# Mutating an antibody Fv against an EcoRII domain protein

The target was the restriction endonuclease type II EcoRII C-terminal domain-containing protein from Pseudomonadota.

Target sequence: MRSIGMRDGADGDEQSIRNAAGSRRARPTGGVRRVKLDVHPGVRVGLALENHLAPLFGALGIRCSRAAVTERRSKPDFLFPGATQYRDPAFDPLRLTMLGVKSTCKDRWRQILPEADRIGTKHLLTLETGISEHQTGEMQSQSVQLVLPRVLHETYSVAQRGWLWDVRGFTNLVLSRQQP

Starting Fv, numbered sequentially along each chain: VH: EVQLQESGPSLVKPSQTLSLTCSVTGDSISNKEWSWIRKFPGNKLEYMGYIFSPYVYYYHPSLKSRISITRDTSKNQYYLQLNSVTTEDTATYYCASKSLDVWGAGTTVTVSS VL: DIVLTQSPATLSVTPGDSVSLSCRASQSVGKFLHWYQQKSHESPRLLIKYASKSMSGIPSRFSGSGSGTDFTLSINSVETEDFGMYFCQQLWRFPYTFGGGTKLEIK

Computed backbone of the complex, before any changes:
Amino acid sequence: MRSIGMRDGADGDEQSIRNAAGSRRARPTGGVRRVKLDVHPGVRVGLALENHLAPLFGALGIRCSRAAVTERRSKPDFLFPGATQYRDPAFDPLRLTMLGVKSTCKDRWRQILPEADRIGTKHLLTLETGISEHQTGEMQSQSVQLVLPRVLHETYSVAQRGWLWDVRGFTNLVLSRQQP
Amino acid sequence: EVQLQESGPSLVKPSQTLSLTCSVTGDSISNKEWSWIRKFPGNKLEYMGYIFSPYVYYYHPSLKSRISITRDTSKNQYYLQLNSVTTEDTATYYCASKSLDVWGAGTTVTVSS
Amino acid sequence: DIVLTQSPATLSVTPGDSVSLSCRASQSVGKFLHWYQQKSHESPRLLIKYASKSMSGIPSRFSGSGSGTDFTLSINSVETEDFGMYFCQQLWRFPYTFGGGTKLEIK
Repeated sequence: MRSIGMRDGADGDEQSIRNAAGSRRARPTGGVRRVKLDVHPGVRVGLALENHLAPLFGALGIRCSRAAVTERRSKPDFLFPGATQYRDPAFDPLRLTMLGVKSTCKDRWRQILPEADRIGTKHLLTLETGISEHQTGEMQSQSVQLVLPRVLHETYSVAQRGWLWDVRGFTNLVLSRQQP
Repeated sequence: EVQLQESGPSLVKPSQTLSLTCSVTGDSISNKEWSWIRKFPGNKLEYMGYIFSPYVYYYHPSLKSRISITRDTSKNQYYLQLNSVTTEDTATYYCASKSLDVWGAGTTVTVSS
Repeated sequence: DIVLTQSPATLSVTPGDSVSLSCRASQSVGKFLHWYQQKSHESPRLLIKYASKSMSGIPSRFSGSGSGTDFTLSINSVETEDFGMYFCQQLWRFPYTFGGGTKLEIK
């Protein structure tokens, strides 16, 4: 149900993310009348989000692997720069990044914790608004960094905003880690 | 080739704000993550945090209410502000790359009345 | 926070001796541990990254080993230029933390 949408003039990753989710702030989804998500909400929105992120990363020149198998048959939604580098013991682990994608999270953000043992700080992209300070405190204690479109940051407390990352910052960091 | 140099006051009074500058030469700061570290009397090192961009940074939890790390890409500088200092903030402050393979020379700051 | 305990606190040796410096982590950090040297009036210098990978320009007498919670920096045949402080640092989880250091001094 909740809205995700972007309408600012920037060609930013955040506008593409909101458009992919079908909602906007002022805003969105094929119009302000919300399109009902049919059946099993969350699962279908999550897959659509992943499918929009992959072309976005490609357009930005970011290399990645989707759903690559890591330790214990875990499958992070994205590995950066890719599964080849992840499996190479000589590749600098600080240049590896993983991104879990949960359009809504509730308790499901914990599903990313066993993914990618070579990566200490794990990233989670969500479109969920207003996650409680208790939950974000737990994310911080587990070294999970939350990433979400900039326009959604206003739904979080001032204290939380000092910790949140936006999508542009995340993609720029990942791209910088892929430079020689 | 990348070089870092700290600058700022050597003496700060309790309850004031400590402000330090790191000047970076040999590369643009907008391409990398940049850290502040401090070394207390008695040789204890503390990683204070880093900045990559205005929206991608990290602060040590014990400093979170008092610390700000910022940058100015036009000057190729990044900054440390630490509010409400006490004598326990007396330390040598270093700027460094995030991988900590390149460090500044350090600047000693004494907090005293 | 992940606590790193270095031992011994001070190690007095004669040049030519071989020594081992210990760093123990309060929880596993995998191989995400670096070793630094800091001589008097100098900035820290990264010697070993990721437990065992020597930085370019570091003498071969320095080596690192270990994983998980127990790590060792070995100096084979200590030279007079090696005296100073040695720190370990974990980079597994924020906050990144340092050990308390081992002072290597001349006997």

All structures and binding effects were computed rather than measured, and may be mistaken.

## 1. Light Phe32Leu

Light Phe32, in CDR-L1, lay against target Pro93 and Arg118. With leucine there, the variant ranked worse than the starting Fv, which remained the template (the best design so far). No reliable binding mode emerged, so the ring may have been needed to steady this version of the interface.

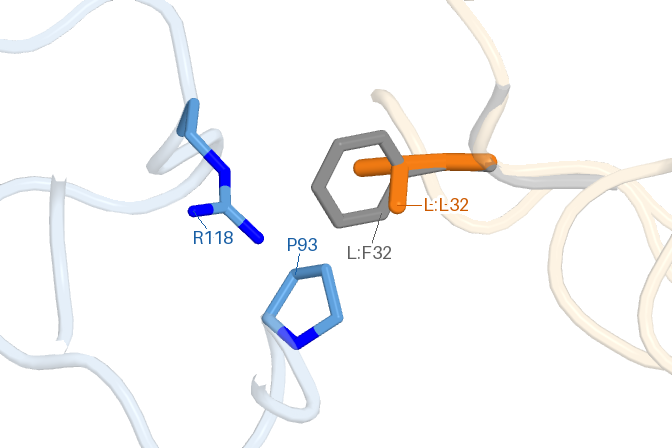
Light Phe32Leu overlaid on the template's pose near target Pro93 and Arg118, with the old side chain gray, the new one orange and target residues blue. Each close-up shows one of several predicted models, with close polar atoms joined by dashes; some don't hold up in repeat predictions, and the text doesn't count them.

## 2. Heavy Tyr55Ser + light Trp92Tyr

Heavy Tyr55, in CDR-H2, rested on target Arg150 and Asp166, while light Trp92, in CDR-L3, covered target Asp117, Ile119 and Gly120. The variant ranked far better and became the template.

Heavy Ser55 hydrogen-bonded to Asp166, and light Tyr92 bonded to the Asp117 backbone while staying against Gly120. Trading bulk for well-placed hydroxyl groups probably suited these polar sites, although the two contributions could not be separated.

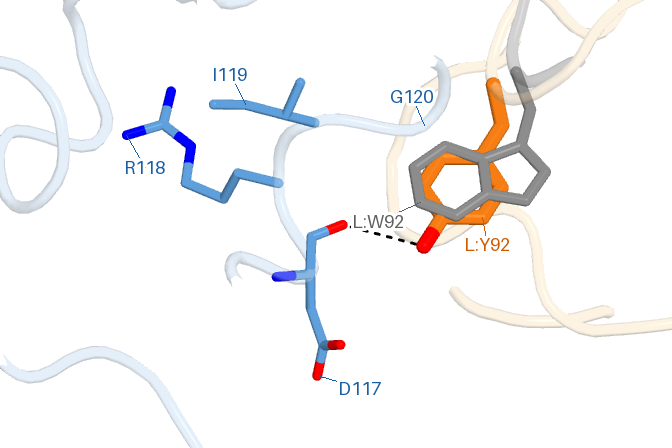
Light Trp92Tyr beside target Asp117, Arg118, Ile119 and Gly120.

## 3. Heavy Val56Phe + light Tyr96Pro

Heavy Val56 sat against target Trp165 and Gly169, and light Tyr96, in CDR-L3, grazed target Leu94. The pair was predicted to be strongly deleterious, and the Fv could not be placed with confidence. Phenylalanine may have crowded a site suited to valine, or proline may have distorted its loop.

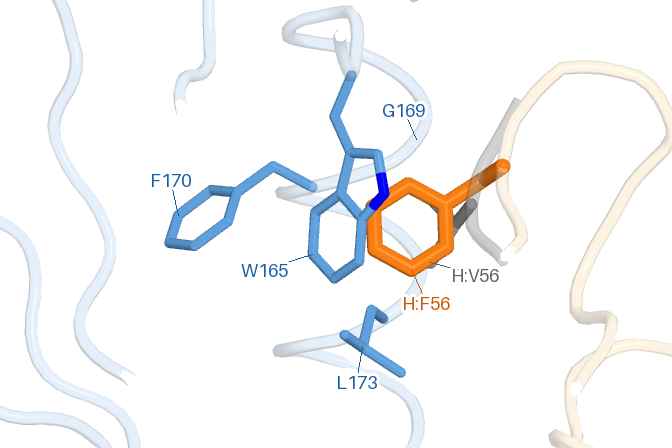
Heavy Val56Phe overlaid on the template's pose, with target Trp165, Gly169, Phe170 and Leu173.

## 4. Heavy Asn31Glu + heavy Ser55Leu

Heavy Asn31, in CDR-H1, brushed target Ser176, and heavy Ser55 bonded to target Asp166. This variant ranked far worse, with no dependable geometry. Leucine's side chain could not replace serine's hydrogen bond, a plausible cause, though the added glutamate charge may also have mattered.

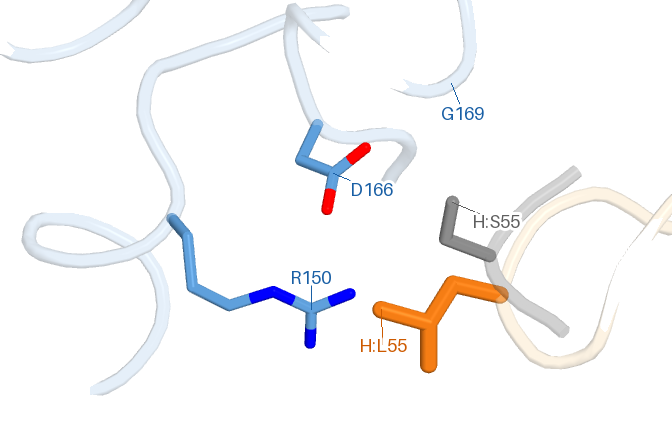
Heavy Ser55Leu overlaid on the template's pose, with target Arg150, Asp166 and Gly169.

## 5. Heavy Tyr50Ala + heavy Lys98Phe

Heavy Tyr50 made marginal contact with target Trp165, while heavy Lys98, in CDR-H3, held its positive charge near target Arg177. Replacing both ranked far worse and left the complex uncertain. Any relief of repulsion was perhaps outweighed by losing a tyrosine that supported CDR-H2, but neither mutation was tested alone.

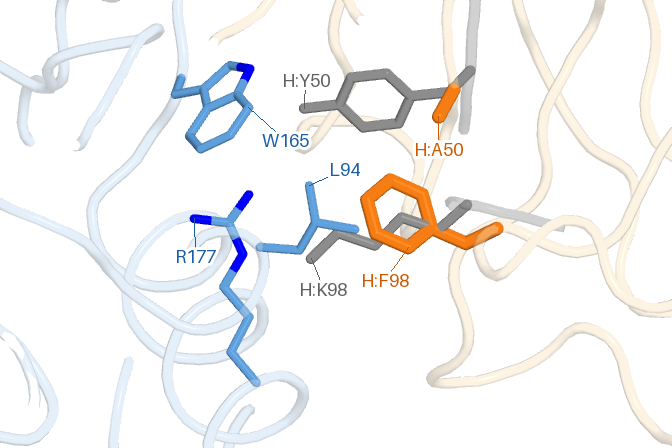
Heavy Tyr50Ala + heavy Lys98Phe with target Leu94, Trp165 and Arg177.

## 6. Heavy Phe52Gln

Heavy Phe52, in CDR-H2, lay across Asn172, Leu173 and Ser176 of a target helix. Glutamine was predicted to be strongly deleterious and yielded no trustworthy pose. A flexible amide probably could not reproduce the ring's flat, nonpolar contact with the helix.

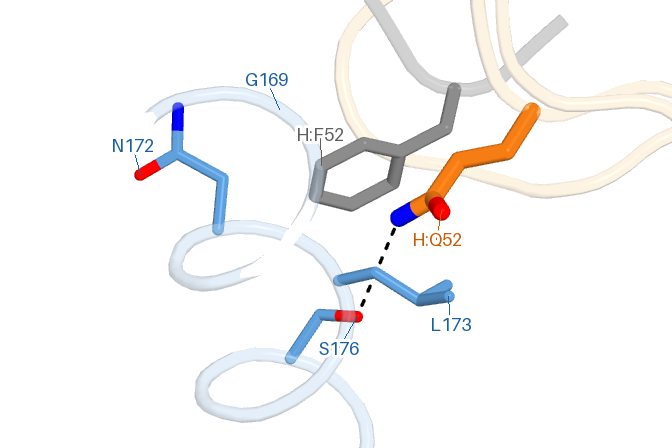
Heavy Phe52Gln with target Gly169, Asn172, Leu173 and Ser176.

## 7. Light Arg93Lys + light Phe94His

In CDR-L3, light Arg93 touched target Gly120 and Ser143. Light Phe94 leaned on target Thr121 and bonded through its own backbone to Ser143. The double mutation ranked better and was carried forward.

Lysine kept arginine's contacts, and histidine kept the backbone bond but lost the Thr121 contact. A smaller, more polar ring may have suited the site, but the contacts did not explain the gain.

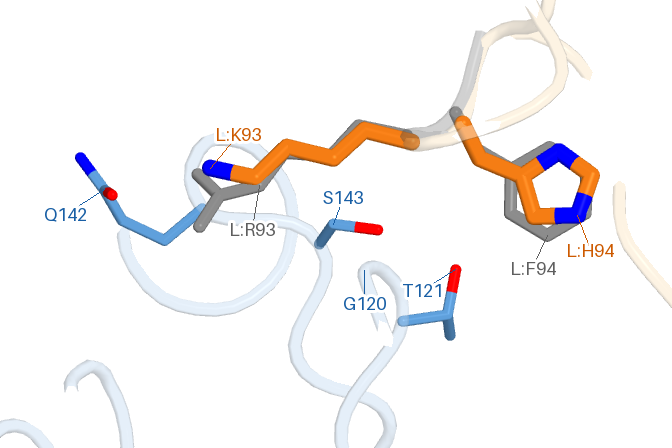
Light Arg93Lys + light Phe94His with target Gly120, Thr121, Gln142 and Ser143.

## 8. Heavy Lys98Tyr

Heavy Lys98 still faced the like charge of target Arg177. Tyrosine was predicted to be beneficial and entered the template.

It made only glancing contact with target Leu94 and Arg177, suggesting that the gain came mainly from removing repulsion. Phenylalanine had removed the same charge in variant 5, so that loss probably reflected heavy Tyr50Ala, unless the hydroxyl at position 98 mattered.

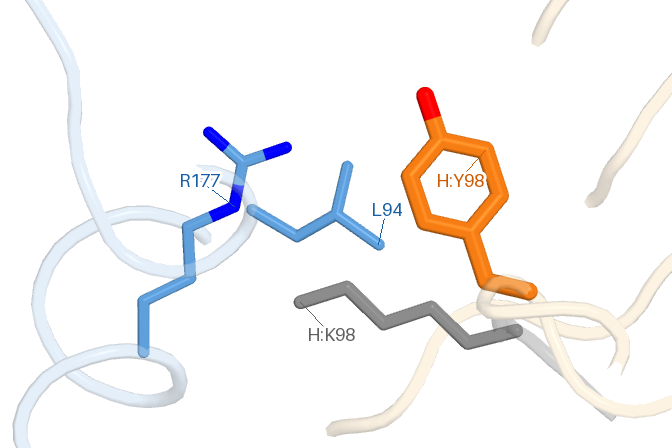
Heavy Lys98Tyr with target Leu94 and Arg177.

## 9. Light Phe32Leu

Light Phe32, still against target Pro93 and Arg118, was again changed to leucine. The variant ranked better and was adopted.

Leucine retained only the Pro93 contact, which did not account for the improvement. Because the same mutation had ranked worse in variant 1, its effect evidently depended on context. The intervening mutations may have secured the interface enough to make the ring dispensable.

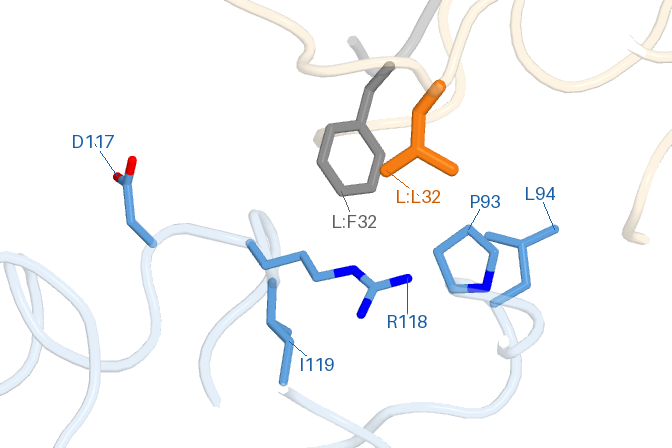
Light Phe32Leu with target Pro93, Leu94, Asp117, Arg118 and Ile119.

## 10. Heavy Ser55Asp + heavy Ser99Leu

Heavy Ser55 bonded to target Asp166, and heavy Ser99, in CDR-H3, just reached target Leu94. Together the mutations ranked far worse, giving no credible arrangement. Aspartate beside Asp166 probably introduced repulsion, although the bulkier leucine could have contributed.

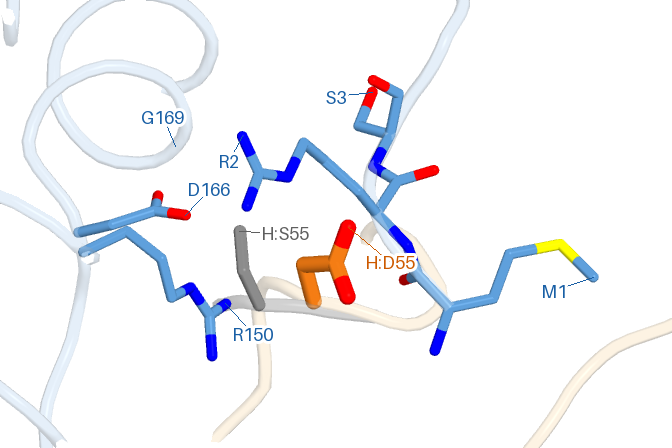
Heavy Ser55Asp overlaid on the template's pose, with target residues including Arg150, Asp166 and Gly169.

## 11. Heavy Phe52Asp + heavy Ser53Ala

Heavy Phe52 covered the target helix around Leu173, whereas heavy Ser53 had no persistent target contact. The prediction was strongly deleterious, with the binding mode unresolved. Putting a charge against Leu173 was the likelier cause, in line with variant 6, but an effect of alanine on the loop was not excluded.

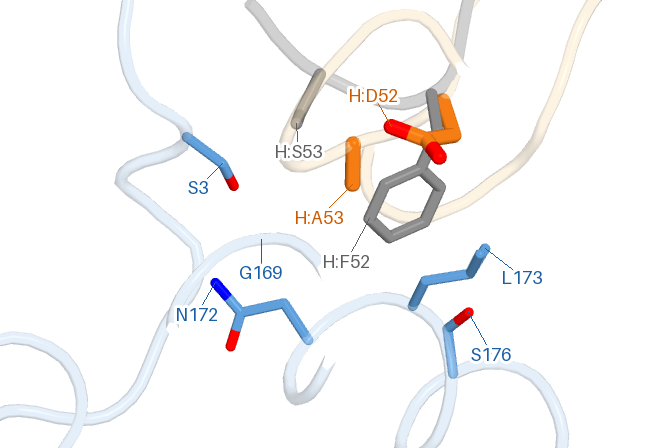
Heavy Phe52Asp + heavy Ser53Ala overlaid on the template's pose, with target residues including Asn172, Leu173 and Ser176.

## 12. Heavy Leu100Gly + light Tyr96Trp

Heavy Leu100, in CDR-H3, made no lasting contact with the target, and light Tyr96 only skimmed target Leu94. This variant ranked better and replaced the template.

Light Trp96 settled against Leu94, while heavy Gly100 remained without a steady partner. The larger ring plausibly filled a nonpolar gap, though glycine may have helped indirectly by letting its loop adjust.

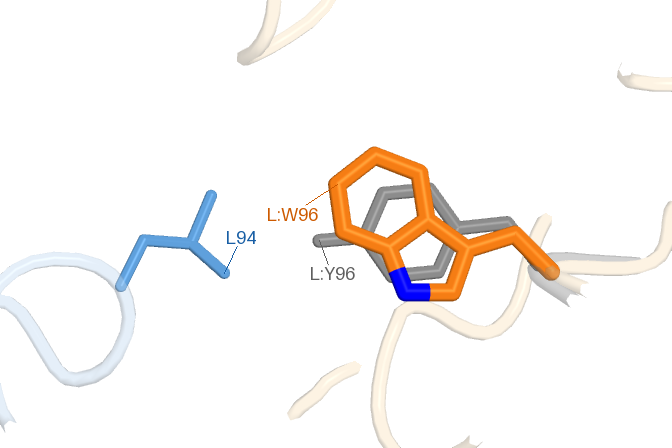
Light Tyr96Trp with target Leu94.

## 13. Heavy Phe52Tyr + heavy Ser55Asn

Heavy Phe52 met target Asn172, Leu173 and Ser176, and heavy Ser55 held target Asp166. The variant ranked far worse.

The Fv adopted a different pose, in which heavy Tyr52 had no stable contact. Heavy Asn55 lay against target Gln145 and Trp165, hydrogen-bonding to both and to the target Trp163 backbone, while its own backbone bonded to target His123. These bonds apparently did not compensate for losing the original arrangement, and either mutation could have caused the shift.

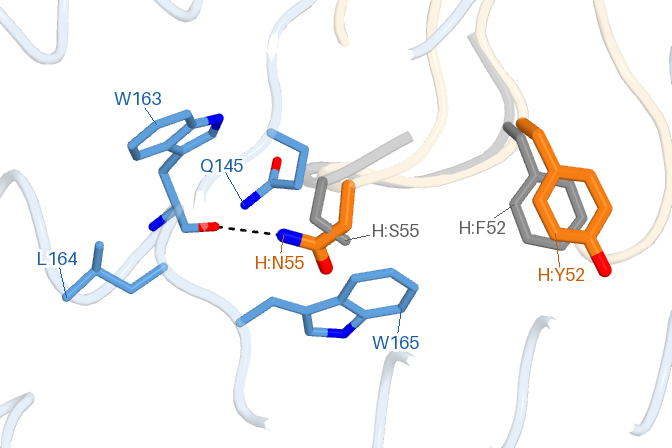
Heavy Phe52Tyr + heavy Ser55Asn, with the template overlaid on the new pose near target Gln145, Trp163, Leu164 and Trp165.

## 14. Heavy Phe52Trp

Heavy Phe52, on the target helix at Asn172, Leu173 and Ser176, was enlarged to tryptophan. The mutation was predicted to be strongly deleterious, and no convincing complex resulted. Aromatic character alone seemed insufficient, as the site probably also required phenylalanine's size and shape.

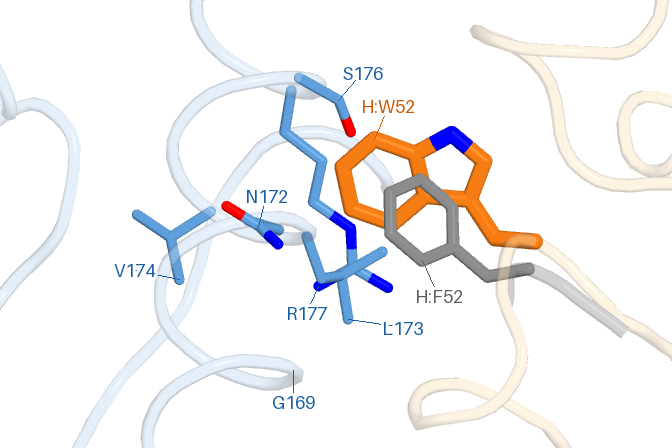
Heavy Phe52Trp overlaid on the template's pose, with target residues including Asn172, Leu173, Ser176 and Arg177.

## The final design and the target's preferences

Variant 12 was the best design, ranking far better than the start with a confidently predicted interface. It carried heavy Tyr55Ser + Lys98Tyr + Leu100Gly and light Phe32Leu + Trp92Tyr + Arg93Lys + Phe94His + Tyr96Trp.

Final Fv: VH: EVQLQESGPSLVKPSQTLSLTCSVTGDSISNKEWSWIRKFPGNKLEYMGYIFSPSVYYYHPSLKSRISITRDTSKNQYYLQLNSVTTEDTATYYCASYSGDVWGAGTTVTVSS VL: DIVLTQSPATLSVTPGDSVSLSCRASQSVGKLLHWYQQKSHESPRLLIKYASKSMSGIPSRFSGSGSGTDFTLSINSVETEDFGMYFCQQLYKHPWTFGGGTKLEIK

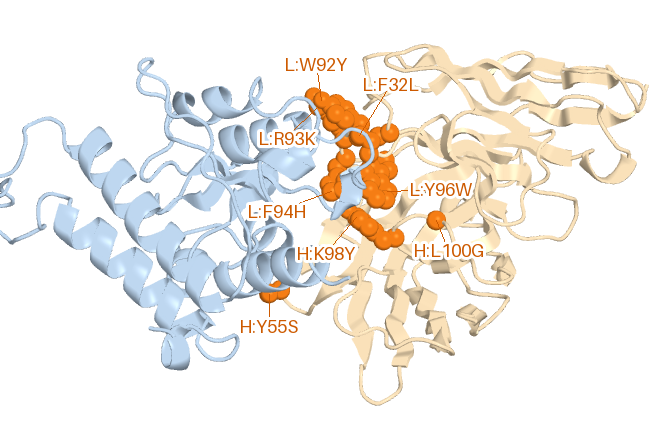
The final complex, with the target pale blue, the Fv pale orange and side chains that differ from the start as orange spheres.

On the heavy chain, the predictions favored phenylalanine at 52 against the target's Leu173 helix, a small hydrogen-bond donor at 55 for target Asp166, and neutral tyrosine at 98 near target Arg177. Compact heavy Val56 stayed against target Trp165 and Gly169. Heavy Glu33, Tyr57 and Lys64, never varied, supplied a salt bridge to target Arg177 and hydrogen bonds to the target's Gly162 backbone and Gln140, respectively.

Around target Pro93 and Leu94, the favored design offered nonpolar and aromatic surface from light Leu32, Tyr50 and Trp96, joined by heavy Tyr98. Leucine at light 32 helped only after other mutations were in place. Light Tyr50 also hydrogen-bonded to target Asp92, light Tyr92 to the target backbone at Asp117 and Thr121, and the light His94 backbone to target Ser143.

The predictions disfavored every tested replacement of heavy Phe52. On the weaker evidence of paired mutations, they also argued against bulk or negative charge at heavy 55, a large ring at heavy 56, alanine at heavy 50 and proline at light 96.